A tyrosine on one helix of the ribosomal silencing factor RsfS, from Pseudomonadota, is the landmark of this site: both chains of the starting antibody Fv gather around its ring. The structures and outcomes below all come from computation, and none has been checked in the lab.

Target sequence: MTDLEHILSSLDDMKGVDITPLDVSTLTSITDHMVIVTGKNTRHTRSMMLALIDLYPSLTCGKPVIEGDDYNEWILVNFGDVIVHIMLAHVRDYYAIEKLWSKDL

Starting Fv: VH: QVQLVQSGAEVKKPGSSVKVSCRASGGDFSDAEFSWVRQAPGQGLEWMGGIIPLFGVIHYAQKFQGRVTITADASTSTAYMELSSLRSEDTAVYYCARKELNLFGRGESPLSHFVYWGQGTLVTVSS VL: AIRMTQSPSSVSASVGDRVTITCRASQSISRYLAWYQQKPGKAPKLLIYSASSLQSGVPSRFSGSGSGTDFTLTISSLQPEDFATYYCQQDYSLPVTFGPGTKVDIK

Computed backbone of the complex, before any changes:
Amino acid sequence: MTDLEHILSSLDDMKGVDITPLDVSTLTSITDHMVIVTGKNTRHTRSMMLALIDLYPSLTCGKPVIEGDDYNEWILVNFGDVIVHIMLAHVRDYYAIEKLWSKDL
Amino acid sequence: QVQLVQSGAEVKKPGSSVKVSCRASGGDFSDAEFSWVRQAPGQGLEWMGGIIPLFGVIHYAQKFQGRVTITADASTSTAYMELSSLRSEDTAVYYCARKELNLFGRGESPLSHFVYWGQGTLVTVSS
Amino acid sequence: AIRMTQSPSSVSASVGDRVTITCRASQSISRYLAWYQQKPGKAPKLLIYSASSLQSGVPSRFSGSGSGTDFTLTISSLQPEDFATYYCQQDYSLPVTFGPGTKVDIK
């Protein structure tokens, strides 16, 4: 399994809402994939972050870099070639950072 | 450091269009959100819309939907706002404002705020 | 759209006074509230973000508080350079909206 597949499986096991992988390799050289996932509340966003941190021994990369606001409303988990954005619904709706949303409208 | 330099003042007739530019220097142009905010003489601030160039995501305030077009050109690091069917009520100073998005993890919160503002562009609509 | 209101609309104050400005949102905006200072002929300047976080380079006499619908900007000891108009702004949901402003004038 690829690192991306491990990450997606972990988020699914944690009941992450609307898990959306985006291939951004043609948009930037900084990373290959962004994964957008919605948490139901700030405890859920934090729980998904912790599950991803525990996943790194099964991946080909090192420990992820974690960034977020003080309130866990938007958490970034950076594995290098994959960056996971864990967001509350209103944050995700405001920024709408994945074009895939607009394709379905 | 980020700087935003806007195009110069314009005088326009009713019914015409204006296109204001906002050239950015510093930072990562694509990893930012650019918004347009106007201020009529003696009035408050009014958000018109914004763009995230990396994803091509554009948002418009409903009041301006159909009259405003917001674009960005990453090759020149320039954001644009075009307002059509101009009326005298559109006389205002038009500002571009920028949030730094931390989409790739730069040791800051992904949530951001409008720190950087252009100098403003006066658009006068008169016959 | 989320309506933002401010109180008072203006205040006359002396150097050294404590000035308090309130901002109210028509629905909860969590902590997605910013405060800006604007002087005539100038672009707005960010003072406070996320309701209470002080922007780099802003004097510590400025502080923000609140969450949900009710927010306060406080200037603990007014200085001559603080005579300006102050705006609150929410970016919890689109469209981004600003308060109508509070003018702080010299008494």

Numbering runs sequentially along each chain. Antibody residues carry a VH or VL label, and unlabeled residues belong to the target.

The landmark is Tyr94, which hydrogen-bonds to VH Lys99 and lies against VL Asp91, VL Leu94 and VL Val96. Nearby, CDR-H3 reaches over strands bearing Met34, Trp74 and His85 toward a loop containing Thr28 and Ile30. CDR-L1 meets Tyr71, Glu73 and His90.

## Step 1: VH L103F

With VH L103F, predicted affinity is higher than for the starting design. The leucine, in CDR-H3, packs against Trp74, His85 and Ile97, and its backbone hydrogen-bonds to His85. Phenylalanine keeps all of this and also reaches Tyr95. The patch is rich in rings and nonpolar surface, so a broad aromatic side chain probably fills it better. This variant becomes the running best.

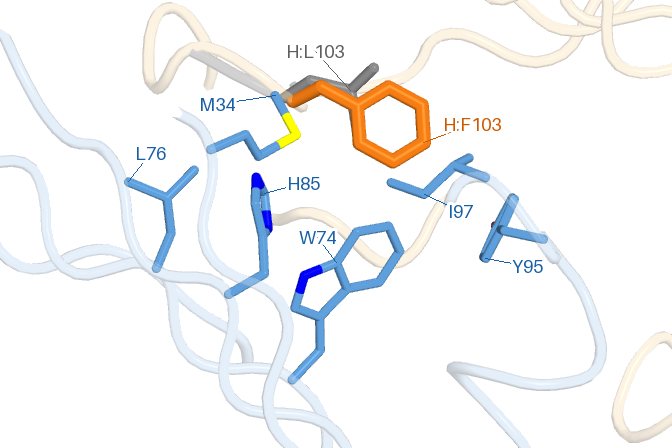
VH L103F among Trp74, His85, Tyr95 and Ile97, with the old side chain in gray, the new one in orange and target residues in blue. Each close-up shows one of several predicted models, with close polar atoms joined by dashes; only those that persist from model to model count as bonds in the text.

## Step 2: VH F103L/R106K

The calculation disfavors VH F103L/R106K relative to the running best. Back as leucine, VH residue 103 holds on to Trp74 and His85 but loses Tyr95 and Ile97. VH Arg106 only grazes Ile30 and Glu67, and lysine grazes Glu67 alone. Elsewhere, VL Arg31 gains a salt bridge to Glu73, while VH Phe55 leaves Leu27.

Since step 1 compares leucine and phenylalanine directly, losing the ring is the likely cost, though the lysine may contribute. Neither substitution is kept.

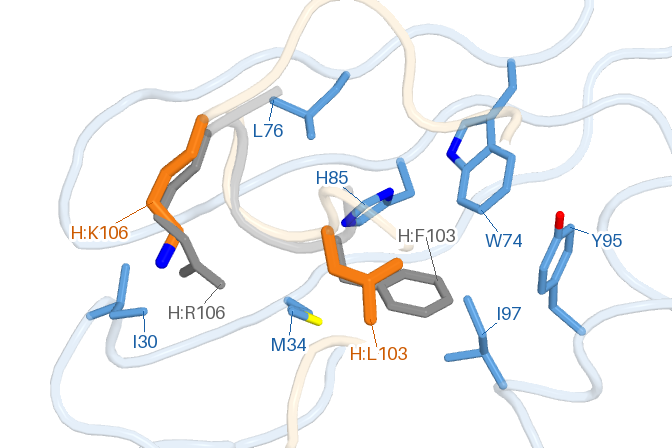
VH F103L/R106K with Ile30, Trp74, His85, Tyr95 and Ile97.

## Step 3: VH F103I/G107K

VH F103I/G107K is much less likely to bind, by the model. Beforehand, VH Phe103 fills its aromatic patch and VH Gly107 brushes Glu67. The variant has no reliable docked arrangement, so there are no new contacts to read.

Isoleucine is smaller than phenylalanine and branches close to the backbone, while replacing glycine can restrict how a loop bends. Either could unsettle CDR-H3, and a lysine near an acidic residue does not rescue the pair. Both are dropped.

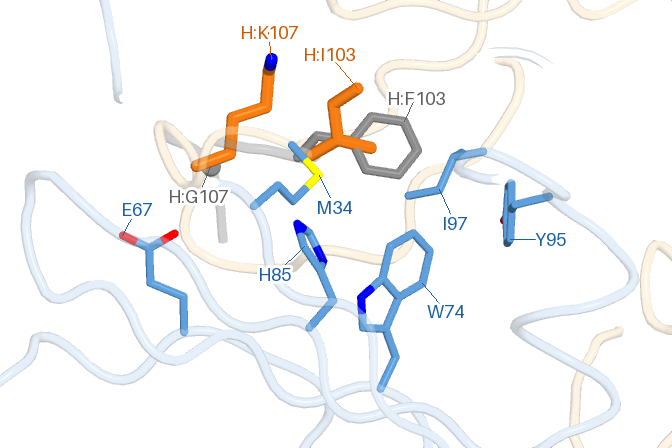
VH F103I/G107K with Glu67, Trp74, His85, Tyr95 and Ile97.

## Step 4: VH G105I

Predicted affinity is far lower for VH G105I, and it is discarded. This CDR-H3 glycine makes only glancing contact with Glu67 and Leu76, yet with isoleucine the model cannot place the antibody with confidence. The loop may need a backbone conformation that suits glycine, or it may pass too close to the target for a branched side chain. A residue with little contact can still be hard to replace.

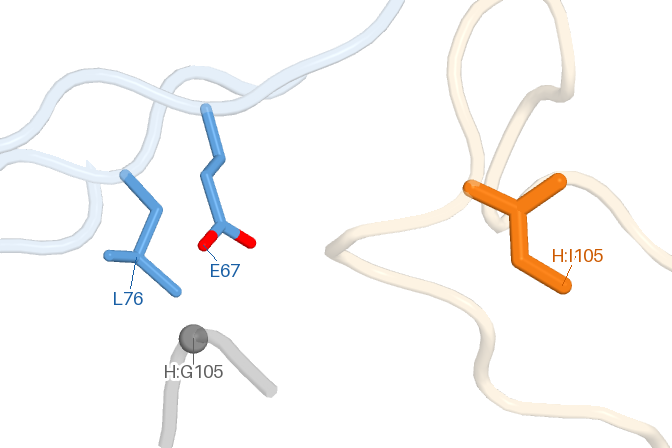
VH G105I laid onto the earlier design's pose, beside Glu67 and Leu76.

## Step 5: VL Y32R/D91I

VL Y32R/D91I leaves predicted affinity about the same. VL Tyr32, in CDR-L1, hydrogen-bonds to Glu73 and rests against both Glu73 and His90, whereas arginine keeps only the His90 contact. In CDR-L3, isoleucine lies against Tyr94 as VL Asp91 does. VH Leu111 also picks up Val91.

Added nonpolar contact might offset the lost hydrogen bond, or neither change may matter much. The running best stands.

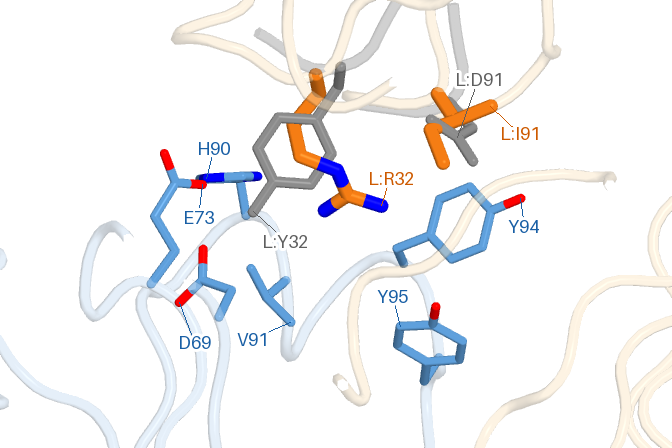
VL Y32R/D91I with Glu73, His90, Val91 and Tyr94.

## Step 6: VL Y92A/S93R

The CDR-L3 pair VL Y92A/S93R is strongly disfavored by the calculation. In the running best, VL Tyr92 leans on His90 and VL Ser93 just reaches Tyr94. No trustworthy complex emerges for the variant. Alanine removes a ring from the target's helix, and arginine adds bulk and charge close to Tyr94. Either could explain the loss, and neither is carried forward.

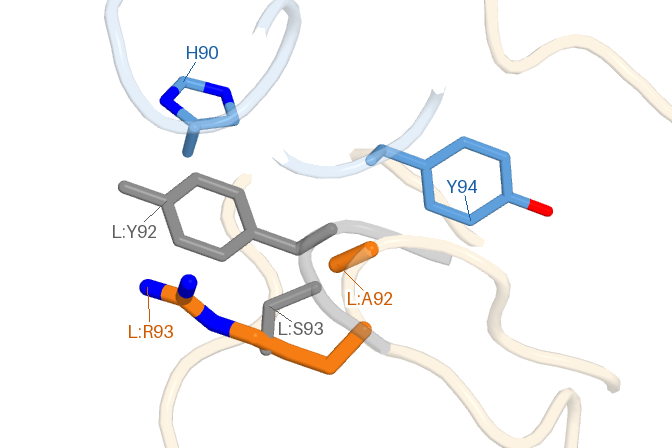
VL Y92A/S93R next to His90 and Tyr94.

## Step 7: VH K99L

VH K99L alone makes binding far less likely, by the model. The lysine, at the base of CDR-H3, hydrogen-bonds to Tyr94, and with leucine the binding mode becomes uncertain. Leucine is shorter and has no side-chain donor, so the site probably needs the lysine's reach and polar tip, although a role in supporting the loop is also possible. The lysine stays.

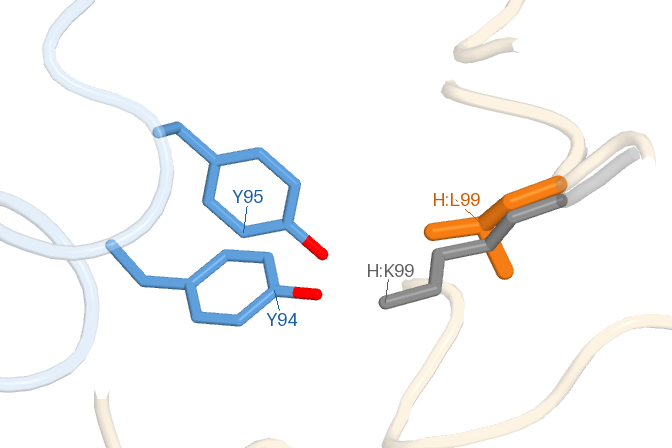
VH K99L beside Tyr94 and Tyr95.

## Step 8: VL R31S/Y32F

For VL R31S/Y32F, predicted affinity is lower. VL Arg31 lies against Tyr71, and serine makes no lasting target contact. Phenylalanine preserves the packing of VL Tyr32 on Glu73 and His90 but lacks the hydroxyl for the hydrogen bond. VH Phe55 also loses Leu27.

The same hydrogen bond disappears in step 5 without a net penalty, which hints that the Tyr71 contact matters, but both comparisons involve paired substitutions. CDR-L1 stays as it is.

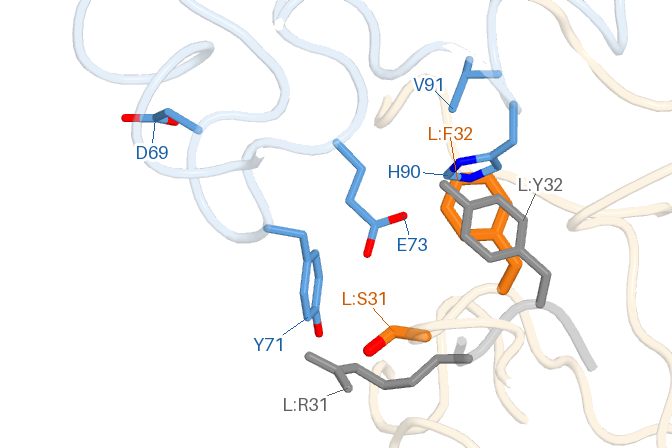
VL R31S/Y32F with Tyr71, Glu73 and His90.

## Step 9: VH G105L and VL D91T

Combining VH G105L with VL D91T is disfavored by the calculation. The leucine skims Glu67 and Leu76, as glycine does, and grazes Asn78 without settling against it. Threonine keeps only a faint version of VL Asp91's contact with Tyr94, and VH Asn102 loses a hydrogen bond to Glu67.

Together with step 4, this suggests that bulk at VH position 105 disturbs the loop, though the threonine could share the cost here. The pair is set aside.

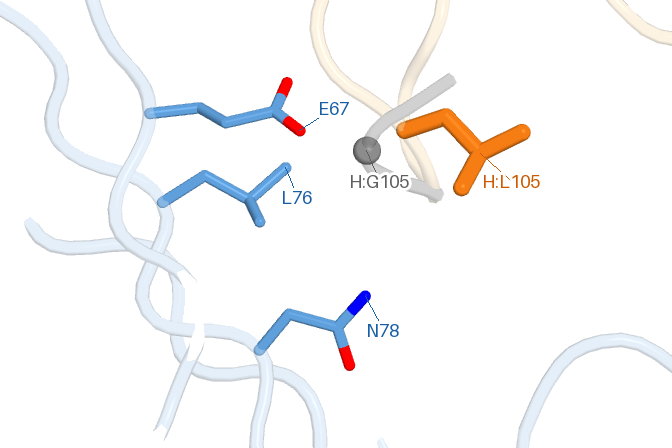
VH G105L near Glu67, Leu76 and Asn78.

## Step 10: VH A32S/V115A

VH A32S/V115A is more likely to bind, by the model. Neither position, one in CDR-H1 and the other at the end of CDR-H3, contacts the target steadily before or after. The differences appear elsewhere: VH Glu33 now packs against Tyr94 and hydrogen-bonds to it, and VH Phe103 extends to Met34.

The effect is presumably indirect, perhaps a small shift in how the loops sit, and cannot be assigned to either substitution. Both enter the running best.

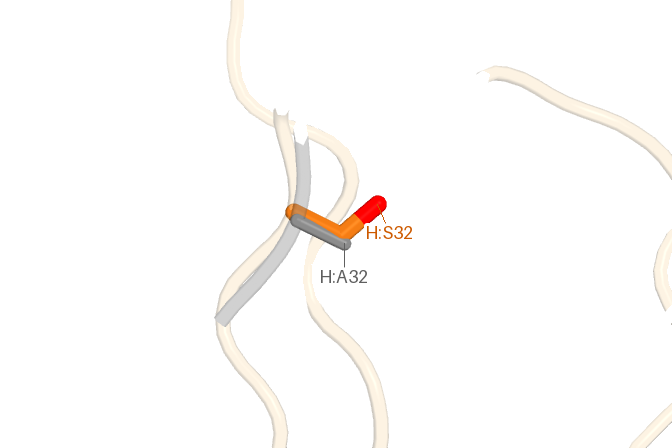
VH A32S, with no target residue close enough to be drawn.

## Step 11: VH E33L/S109I

The calculation favors VH E33L/S109I. Leucine gives up the hydrogen bond that VH Glu33 makes to Tyr94 but still packs there. VH Ser109 brushes Gly68 and Asp69, while isoleucine has no steady partner in this complex. VH Phe103 adds Met87, and VH Leu111 loses Asp69.

Burying a carboxylate means stripping away its water, so leucine may be a cheaper way to cover the tyrosine ring. The isoleucine could instead be helping through loop shape. The pair is carried forward as the running best.

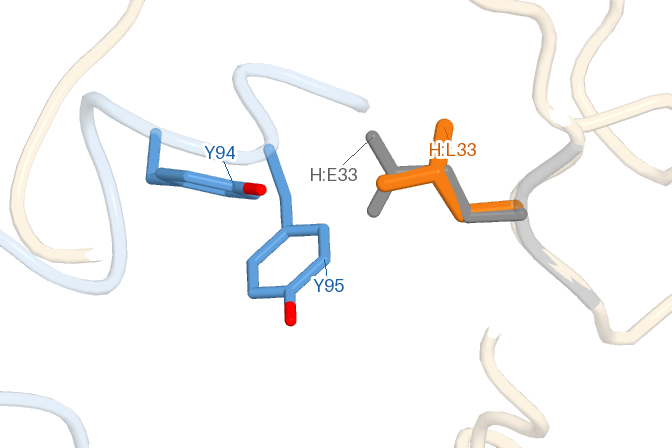
VH E33L against Tyr94 and Tyr95.

## Step 12: VH D31E/R106L

Predicted affinity is essentially unchanged by VH D31E/R106L. VH position 31, in CDR-H1, stays clear of the target with either acid, and leucine grazes Glu67 just as VH Arg106 does. VH Val57 gains Ala96 and the target's Lys99, and the backbone of VH Phe104 hydrogen-bonds to Asn78. Meanwhile VH Phe103 loses Met34, Met87 and Tyr95. These shifts may roughly cancel, and the pair is not adopted.

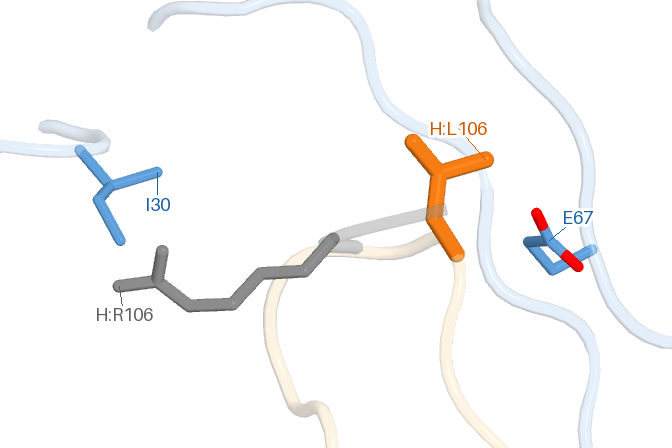
VH R106L near Ile30 and Glu67.

## Step 13: VH L33F/F103P

With VH L33F/F103P, predicted affinity is much lower. Phenylalanine at VH position 33 meets Tyr94 as leucine does. Proline at VH position 103 retains the backbone hydrogen bond to His85 but loses the packing against Met34, Trp74, His85, Met87, Tyr95 and Ile97. VH Asn102 also loses its hydrogen bond to Glu67.

New contacts from VH Val57 to Ala96, and from VH Ile109 to Glu67 and Leu76, do not compensate. The emptied patch is the likeliest cause, consistent with steps 1 to 3, though the proline is not tested alone. Both substitutions are rejected.

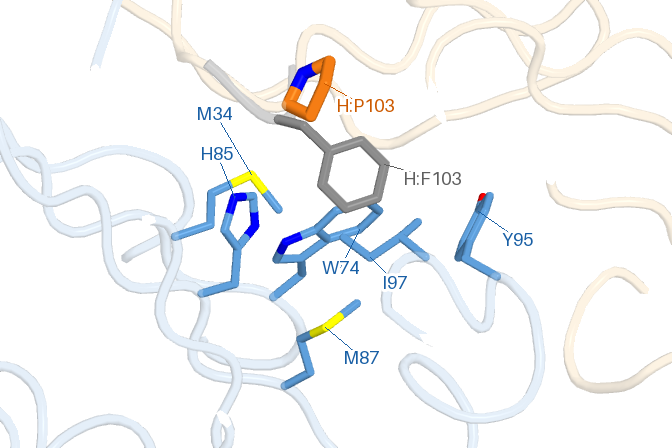
VH F103P with Met34, Trp74, His85, Met87, Tyr95 and Ile97.

## Step 14: VH R106L

On its own, VH R106L is neither favored nor disfavored by the calculation. The arginine's marginal contact with Glu67 gives way to leucine packing against Ile30, while VH Gly107 loses a backbone hydrogen bond to Glu67. As in step 12, the positive charge seems dispensable despite the nearby acid. The running best keeps its arginine.

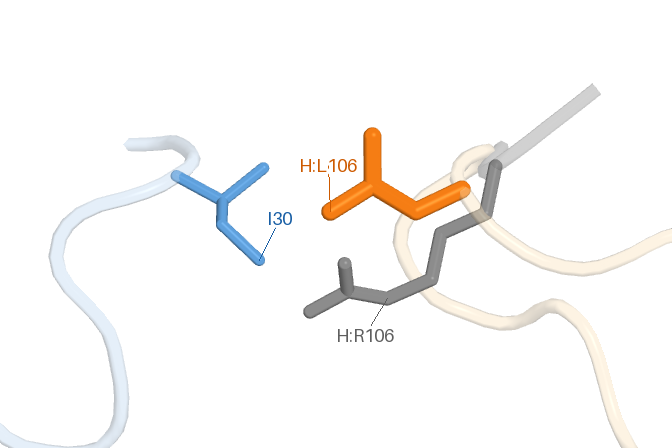
VH R106L beside Ile30.

## Step 15: VH D31E/F104L

Predicted affinity is higher with VH D31E/F104L. VH residue 31 again makes no steady contact. VH Phe104 covers Thr28, Ile30, Thr31 and Met34, whereas leucine keeps just Thr28 and Ile30. VH Ile109 gains Trp74 and Leu76, but VH Ile52 leaves Tyr95, VH Phe55 leaves Leu27, and VH Gly107 loses its backbone hydrogen bond to Glu67.

The contacts alone do not explain the gain, though a smaller side chain may let CDR-H3 settle differently on the strands. Steps 12 and 14 suggest that VH D31E does little, which points tentatively to the leucine. Both are kept.

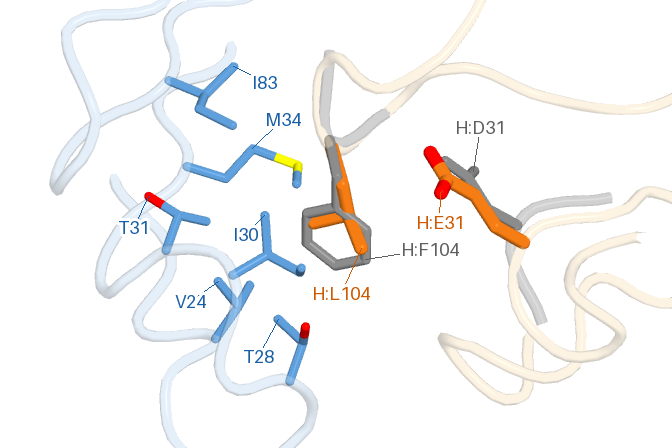
VH F104L/D31E with Thr28, Ile30, Thr31 and Met34.

## The resulting design

The best design overall comes from step 15 and carries VH D31E/A32S/E33L/L103F/F104L/S109I/V115A, with VL unchanged. Its predicted affinity is far higher than that of the start, and the model is confident in its interface.

Final Fv: VH: QVQLVQSGAEVKKPGSSVKVSCRASGGDFSESLFSWVRQAPGQGLEWMGGIIPLFGVIHYAQKFQGRVTITADASTSTAYMELSSLRSEDTAVYYCARKELNFLGRGEIPLSHFAYWGQGTLVTVSS VL: AIRMTQSPSSVSASVGDRVTITCRASQSISRYLAWYQQKPGKAPKLLIYSASSLQSGVPSRFSGSGSGTDFTLTISSLQPEDFATYYCQQDYSLPVTFGPGTKVDIK

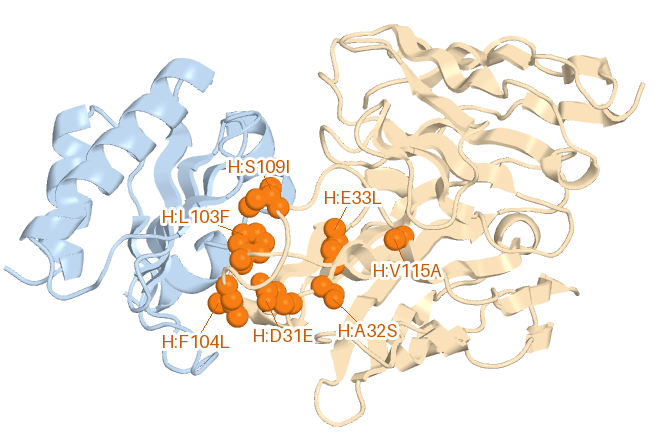
The whole final complex, with the target in pale blue, the antibody in pale orange and side chains that differ from the start as orange spheres.

## What this target wants

The predictions favor an aromatic ring at VH position 103, filling the patch formed by Met34, Trp74, His85, Met87, Tyr95 and Ile97. Around Tyr94 they favor nonpolar packing, supplied by VH Leu33, VL Leu94 and VL Val96, together with the polar tip of VH Lys99, which ends up hydrogen-bonded to both Tyr94 and Tyr95.

Evidence from paired substitutions is less certain. It supports medium-sized nonpolar side chains at VH position 104, against Thr28 and Ile30, and at VH position 109, against Trp74 and Leu76. It also supports retaining the long side chain of VL Arg31 at Tyr71 and the ring of VL Tyr92 at His90. VH position 106 appears equally content with arginine or leucine.

The calculations argue against shrinking VH Phe103, swapping VH Lys99 for a nonpolar residue, or putting bulk in place of VH Gly105. The same caution may apply to VH Gly107.